# Side-chain substitutions in an antibody Fv against Cas2

This site on the CRISPR-associated endoribonuclease Cas2 posed a mixed chemical problem. Lysines and arginines lay beside aromatic and aliphatic helix surfaces, so a binder had to accommodate charge and nonpolar surface within a short distance.

Target sequence: MHVIIVYDVAEERVNKVNKFLRSYLHWIQNSVFRGDITQSQLQAIKDGIKGIIEEDYDSVTIYVLPSEKYLKVINIGIEKGTTDMIF

Starting Fv: VH: QVQLVQSGAEVKKPGSSVKVSCKASGYIDKQNPTNWVRQAPGQGLEYLGIIFAHADHANYNEKFKGRVTITADKSTSTAYMELSSLRSEDTAVYYCARDDDDPGDDSVAMGVWGQGTMVTVSS VL: DVVMTQSPLSLPVTLGQPASISCRSSQSVLNDRGQNLLYWFQQRPGQSPRRLIYQGSNRDSGVPDRFSGSGSGTDFTLKISRVEAEDVGVYYCMQDGQLPLTFGQGTKLEIK

Computed backbone of the complex, before any changes:
């Protein structure tokens, strides 16, 4: 499956969330990761994020697609996918 | 304050395995990962991988994937690195290094280092 | 992998004089919160590495103020304003922008 993870996490926890997600996924842009993962990896990601965040204050959204072919990326402005795709 | 104490030096034969331990003591943020780094005699630092103990998740430098296994025991605050199929070029000091929190930031890399474990691979 | 390149690799310095070490990354280490995920470590002879500078320019607790880090994106500098005898050792830059974490080759600082 292909996932896109978008988060809005308080500054005292955001670097921990970021580093954890970098161990599974590719960083795309500010608080956005995506990549191909298995169902067991998706469950592990959810559990690991819950161990870091404060659910009353932080937000993490996971968009799940059957594969990357269902994703169309359209970039507008000077921040292009090339910057986002290289990390 | 966090301290990392590693297991003692080891002498191994080629083809065997070694398992190095890294015990954390003092004040510990459970979400901070433990990194493993090695240094061959007279050489620079080389990254092996990282473990997030709270999630039982390790990520490995692809160079060592298939030979390195990184695990953790949360009940003893101990991380382990096992390197298999040892060769003479695996002779190095092996370090664990834990991320810490800076007062104003949540996580910064490799703020606390173990004393190192010398692993010598010789026939 | 992000390649970290240090210059010079050997740095003989007269006691009391300034020293400057360059680190260049093959990719930007600046995150979108404005933090440079770039670190400097000191390794004295026979010791474990010690973090000096985190996130490009922040001095760790207990690090003398003669050490300073600067730069952004791909080009970074560690400066020692007045080298002391205790500063002898090898200095490494490291990036934390992506896994695997990668180090520069090291710069050996010696008193001439």

Every structure and effect on binding here was computed, not measured, with outcomes reflecting how a structure prediction model rated the interface. Numbering is sequential along each chain. Binder residues carry VH or VL, and all others belong to Cas2. Each trial modified the best design so far, called the template.

## 1. VH Asn35 and VL Arg33

VH Asn35 to Glu with VL Arg33 to Pro scored level with the template, which was retained. Glutamate turned a marginal contact with Lys19 into a salt bridge, while proline gave up most of the packing on Val14. VL Asn31 gained a hydrogen bond to Asn15. Gains and losses may have cancelled.

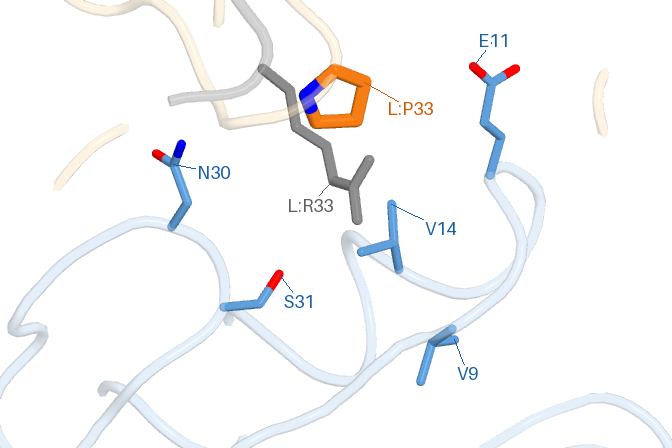
VL Arg33 to Pro near Val14 and Asn30, with the old side chain gray, the new one orange and Cas2 residues blue. These views use one predicted model apiece and draw its polar contacts as dashes; some don't hold up in repeat predictions, and the text doesn't count them.

## 2. VH Asp99

VH Asp99 to Glu ranked lower and was dropped. Aspartate had formed a salt bridge with Lys19, whereas the variant could not be placed reliably. Since the charge was conserved, side-chain length probably mattered.

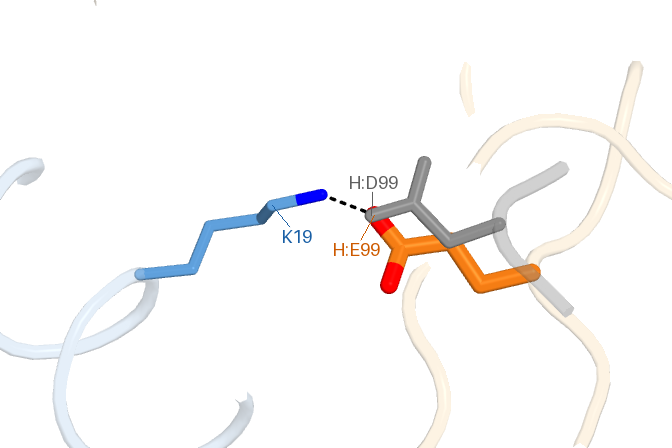
VH Asp99 to Glu beside Lys19.

## 3. VH Ile50 and VH Asp106

VH Ile50 to Trp with VH Asp106 to His was predicted to be severely damaging. The isoleucine had only grazed Lys19, but the aspartate had hydrogen-bonded to the backbone of Val14, Asn15 and Lys16. No dependable complex emerged. Removing a carboxylate suited to the start of a helix was a plausible cause, as was tryptophan's bulk.

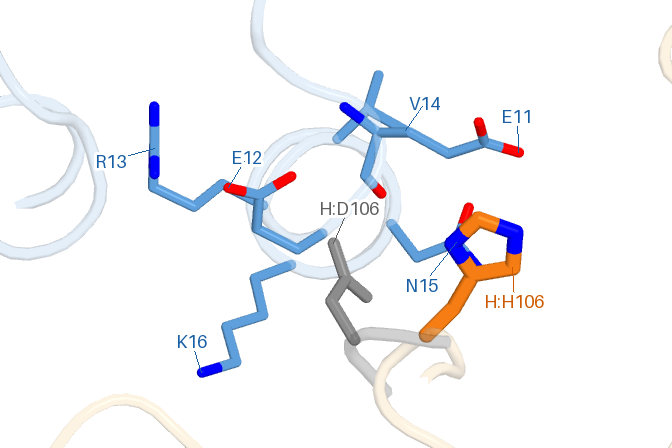
VH Asp106 to His beside the stretch from Glu11 to Lys16.

## 4. VH His57 and VH Ser107

With VH His57 to Met and VH Ser107 to Leu, the modelled interface improved, and both entered the template. Histidine had hydrogen-bonded to Ser23 and Tyr24. Methionine instead lay against Phe20, Tyr24, Ala44 and Ile45, with its backbone bonded to Tyr24. Leucine kept serine's contact with Lys16 and also reached Lys19.

Nearby, VH Asp106 traded several contacts for a hydrogen bond to Asn15, which VL Arg33 also engaged. Greater nonpolar burial probably explained the gain, though neither substitution could be credited alone.

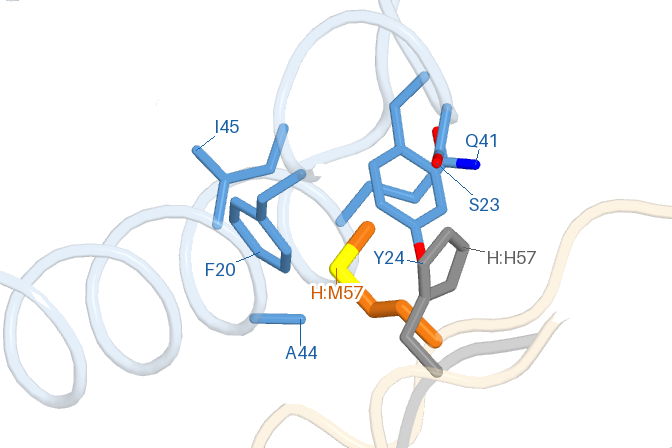
VH His57 to Met among Phe20, Tyr24, Ala44 and Ile45.

## 5. VH Phe52 and VL Asp96

VH Phe52 to Val with VL Asp96 to Trp scored far below the template. The phenyl ring had rested on Lys19 and Phe20, and the aspartate had formed salt bridges with Lys19 and Arg22. The variant's position was uncertain, perhaps because Lys19 lost aromatic cover and a countercharge together.

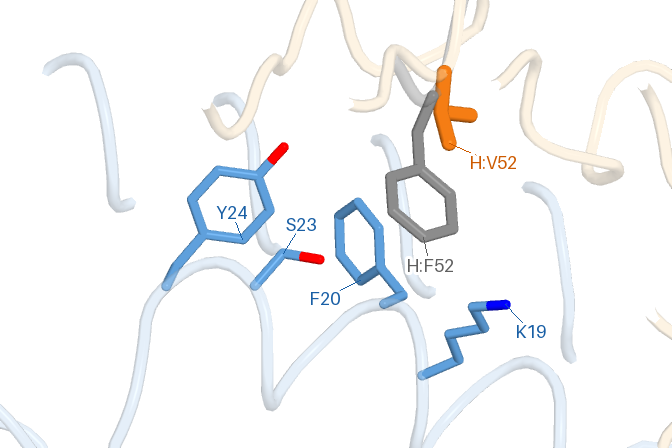
VH Phe52 to Val near Lys19 and Phe20, overlaid on the template's pose.

## 6. VH His54 and VL Asp96

VH His54 to Tyr with VL Asp96 to Gly was strongly disfavored by the calculation. Histidine had touched Phe20 and hydrogen-bonded to the Gly48 backbone, but the new contacts could not be assigned. Tyrosine may have been too large so close to the helix, and glycine offered no charge for Lys19 or Arg22.

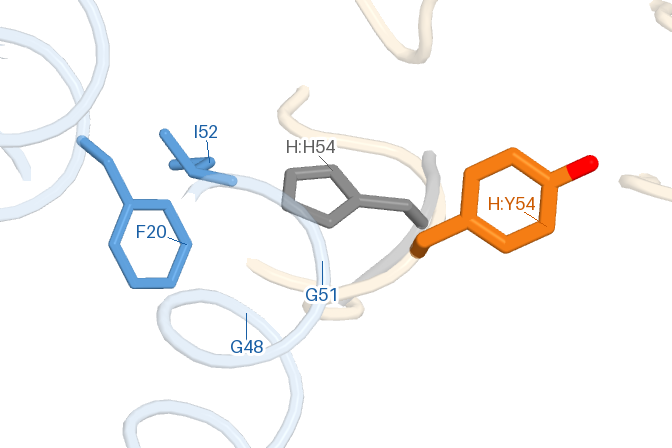
VH His54 to Tyr near Phe20 and Gly48, overlaid on the template's pose.

## 7. VH Leu107 and VL Leu99

VH Leu107 to Gln with VL Leu99 to Asp was predicted to be tolerated, leaving the template unchanged. Glutamine still packed against Lys16 but no longer Lys19. Aspartate replaced packing on Ser23 with a hydrogen bond and added a salt bridge to Arg22. The cost of desolvating these polar groups may have offset their new bonds.

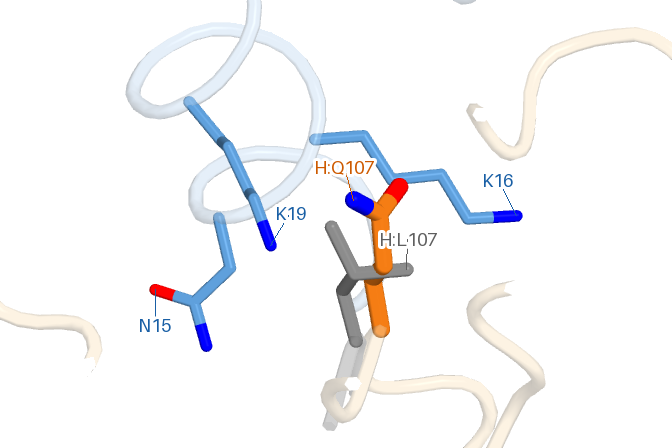
VH Leu107 to Gln beside Asn15, Lys16 and Lys19.

## 8. VH Asp105 and VL Asp96

After VH Asp105 to Gln and VL Asp96 to Trp, the modelled interface deteriorated. Glutamine exchanged a contact with Glu12 for a hydrogen bond from its backbone to Asn15. Tryptophan lay against Lys19 and Arg22 without the former salt bridges. The pose shifted, and VH Asp102 paired with Lys19, but the rearrangement apparently could not make up the loss.

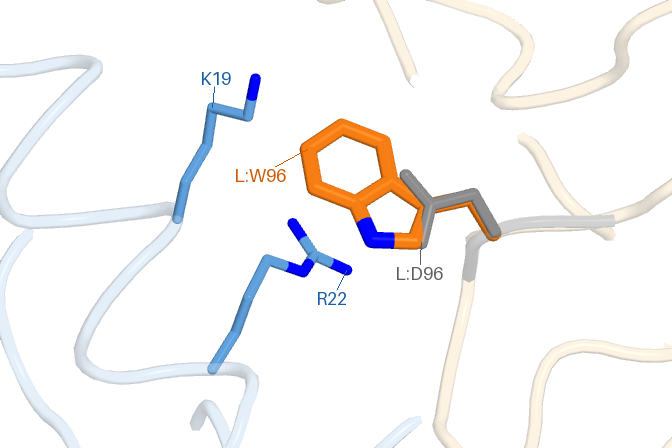
VL Asp96 to Trp beside Lys19 and Arg22, with the template overlaid on the new pose.

## 9. VH Met57 and VH Ala109

VH Met57 to Gln with VH Ala109 to Trp ranked much lower. Methionine had occupied the patch around Phe20 and Ile45, and alanine had just reached Lys19. Without a trustworthy pose, a polar amide on that patch and crowding by tryptophan both remained possible explanations.

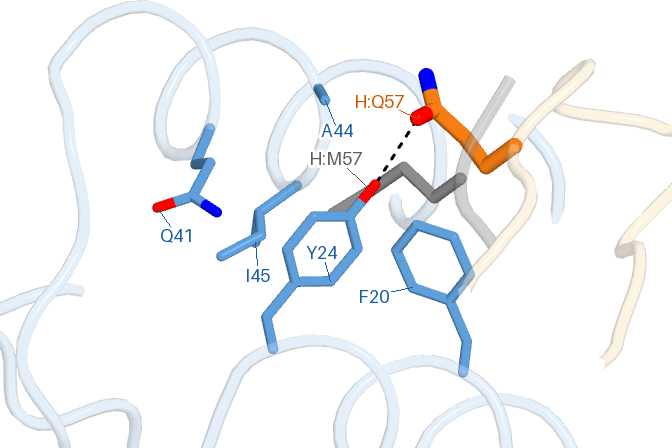
VH Met57 to Gln among Phe20, Tyr24, Ala44 and Ile45.

## 10. VH Gln31

VH Gln31 to Thr scored above the template and was carried forward. Glutamine had packed against Ile52, while threonine contacted both Gly51 and Ile52. A short, branched side chain probably fitted more closely over the surface left open by glycine.

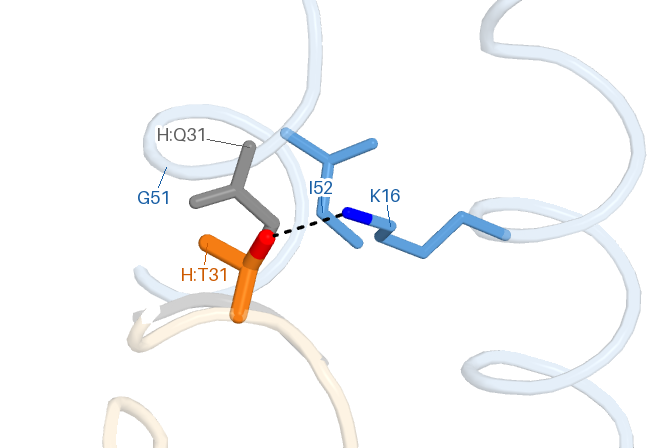
VH Gln31 to Thr near Lys16, Gly51 and Ile52.

## 11. VH Ala55 and VH Asp99

VH Ala55 to Ile with VH Asp99 to Ile was predicted to be highly damaging. Alanine had sat against Phe20, aspartate had paired with Lys19, and their replacements yielded no credible arrangement. The result fitted the sensitivity of VH Asp99 in trial 2, although crowding at Phe20 could have contributed.

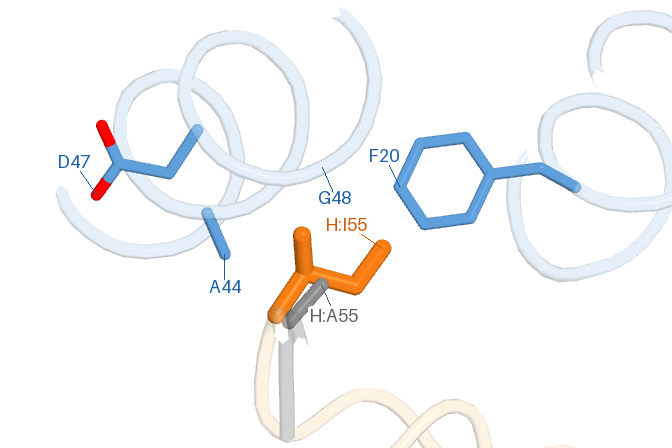
VH Ala55 to Ile near Phe20, Ala44 and Gly48, overlaid on the template's pose.

## 12. VH Asp29

VH Asp29 to Phe scored far below the template. It removed a salt bridge to Lys16, and the complex could no longer be modelled with confidence. This suggested that the lysine needed that acidic partner, even with VH Asp101 available.

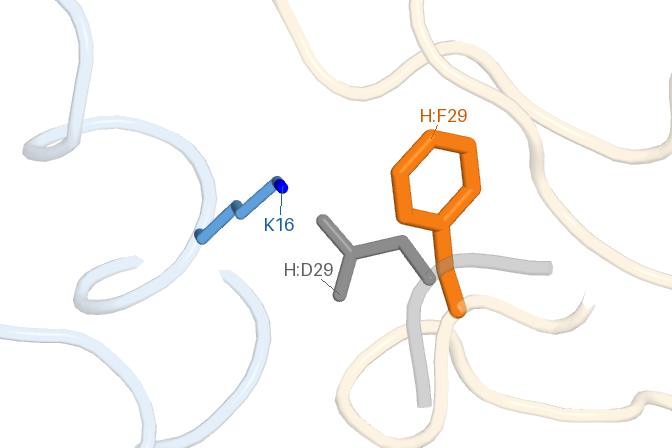
VH Asp29 to Phe beside Lys16.

## 13. VH Asp99 and VL Asp96

VH Asp99 to Glu with VL Asp96 to Glu was heavily disfavored by the calculation. Yet both glutamates preserved the salt bridges to Lys19, the VL one still held Arg22, and contacts were added elsewhere. The contacts did not explain the outcome, though strain from the longer side chains would agree with trial 2.

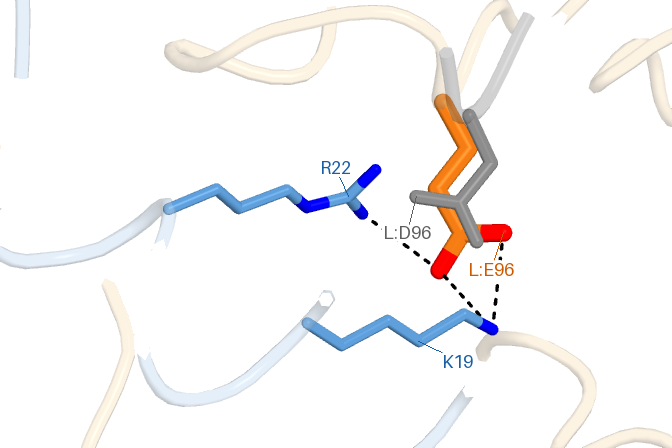
VL Asp96 to Glu beside Lys19 and Arg22.

## 14. VH Asp105 and VL Leu37

VH Asp105 to Gly with VL Leu37 to Phe ranked higher and became the template. Leucine had made no consistent contact, whereas phenylalanine reached Asn15 and Phe87. VL Asp32 also gained a hydrogen bond to Asn30. Glycine, like the aspartate, only skimmed the target. The added aromatic packing may have helped, as may the removal of a negative charge near Glu12.

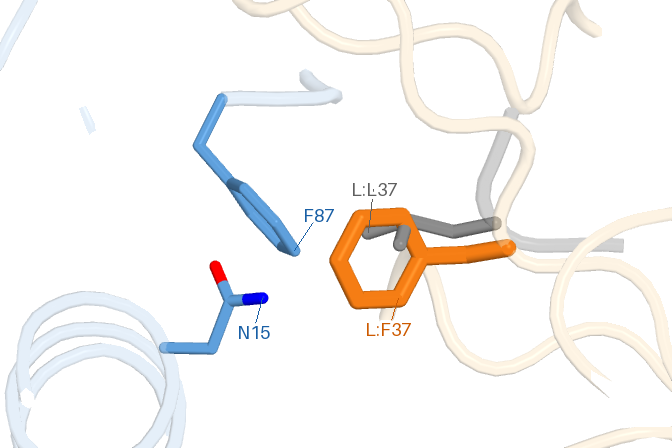
VL Leu37 to Phe beside Asn15 and Phe87.

## 15. VH Asp106 and VL Asp32

VH Asp106 to Tyr with VL Asp32 to Leu scored below the template. Tyrosine hydrogen-bonded to Glu11 but gave up the bonds to Asn15 and the Lys16 backbone, and VH Asp101 lost its salt bridge with Lys16. Leucine stayed against Asn30, exchanging the hydrogen bond there for a main-chain bond with Ile86. Disruption at the start of the helix seemed the likelier cause.

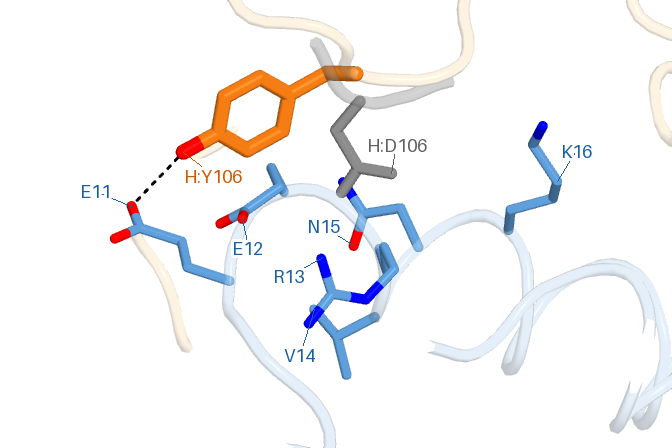
VH Asp106 to Tyr near Glu11, Glu12, Asn15 and Lys16.

## 16. VL Asp32 and VL Arg33

VL Asp32 to Tyr with VL Arg33 to Lys ranked about the same and was not adopted. Tyrosine packed against Trp27 and Asn30 and hydrogen-bonded to Ser31 instead of Asn30. Lysine lost arginine's bond to Asn15 and most of its contact with Val14. The effects may have balanced.

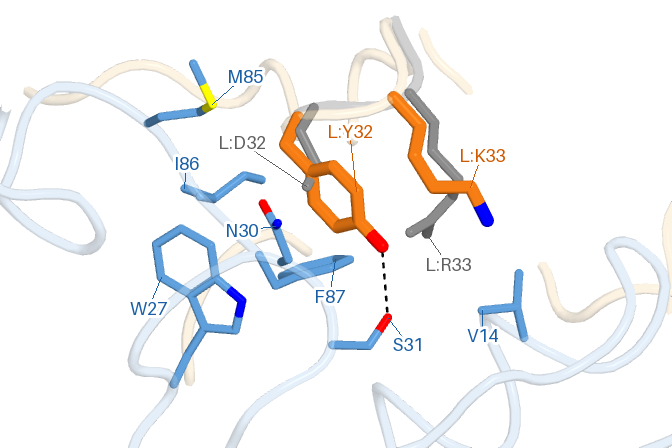
VL Asp32 to Tyr and VL Arg33 to Lys near Val14, Trp27, Asn30 and Ser31.

## The resulting design

The best design came from trial 14. It combined VH Gln31 to Thr, VH His57 to Met, VH Asp105 to Gly, VH Ser107 to Leu and VL Leu37 to Phe. It ranked far above the start, with moderate confidence in its predicted interface.

Final Fv: VH: QVQLVQSGAEVKKPGSSVKVSCKASGYIDKTNPTNWVRQAPGQGLEYLGIIFAHADMANYNEKFKGRVTITADKSTSTAYMELSSLRSEDTAVYYCARDDDDPGGDLVAMGVWGQGTMVTVSS VL: DVVMTQSPLSLPVTLGQPASISCRSSQSVLNDRGQNFLYWFQQRPGQSPRRLIYQGSNRDSGVPDRFSGSGSGTDFTLKISRVEAEDVGVYYCMQDGQLPLTFGQGTKLEIK

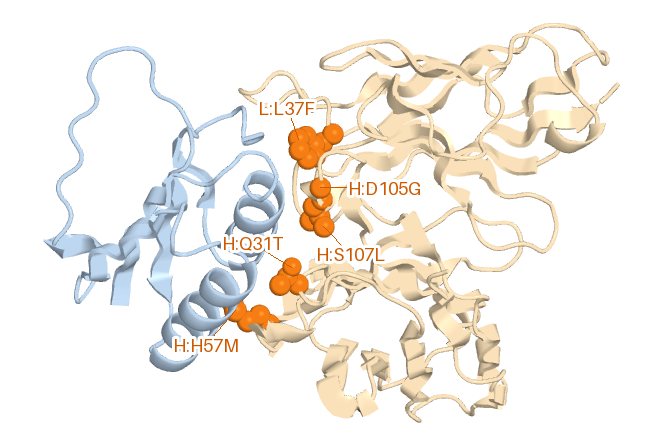
The final complex, with Cas2 pale blue, the Fv pale orange and side chains that differ from the start as orange spheres.

## What Cas2 asked of a binder

The predictions favored short acidic side chains along the basic helix: VH Asp29 at Lys16, VH Asp99 at Lys19, VL Asp96 at Lys19 and Arg22, and VH Asp106 at the backbone of Asn15 and Lys16. Around these they favored close packing, with compact VH Thr31 on Gly51 and Ile52, flexible VH Met57 on the Phe20 and Tyr24 patch, aliphatic VH Leu107 along the lysines, and aromatic VL Phe37 on Phe87. Among those packing substitutions, only the threonine was tested alone.

The calculations argued against replacing those aspartates, even with glutamate where it was tried. Paired substitutions also cautioned against shrinking VH Phe52 or enlarging VH Ile50, VH His54, VH Ala55 or VH Ala109. Variants that added a salt bridge while giving up packing brought no predicted gain. The favored binder kept its central charge pairs and filled the nonpolar surface around them.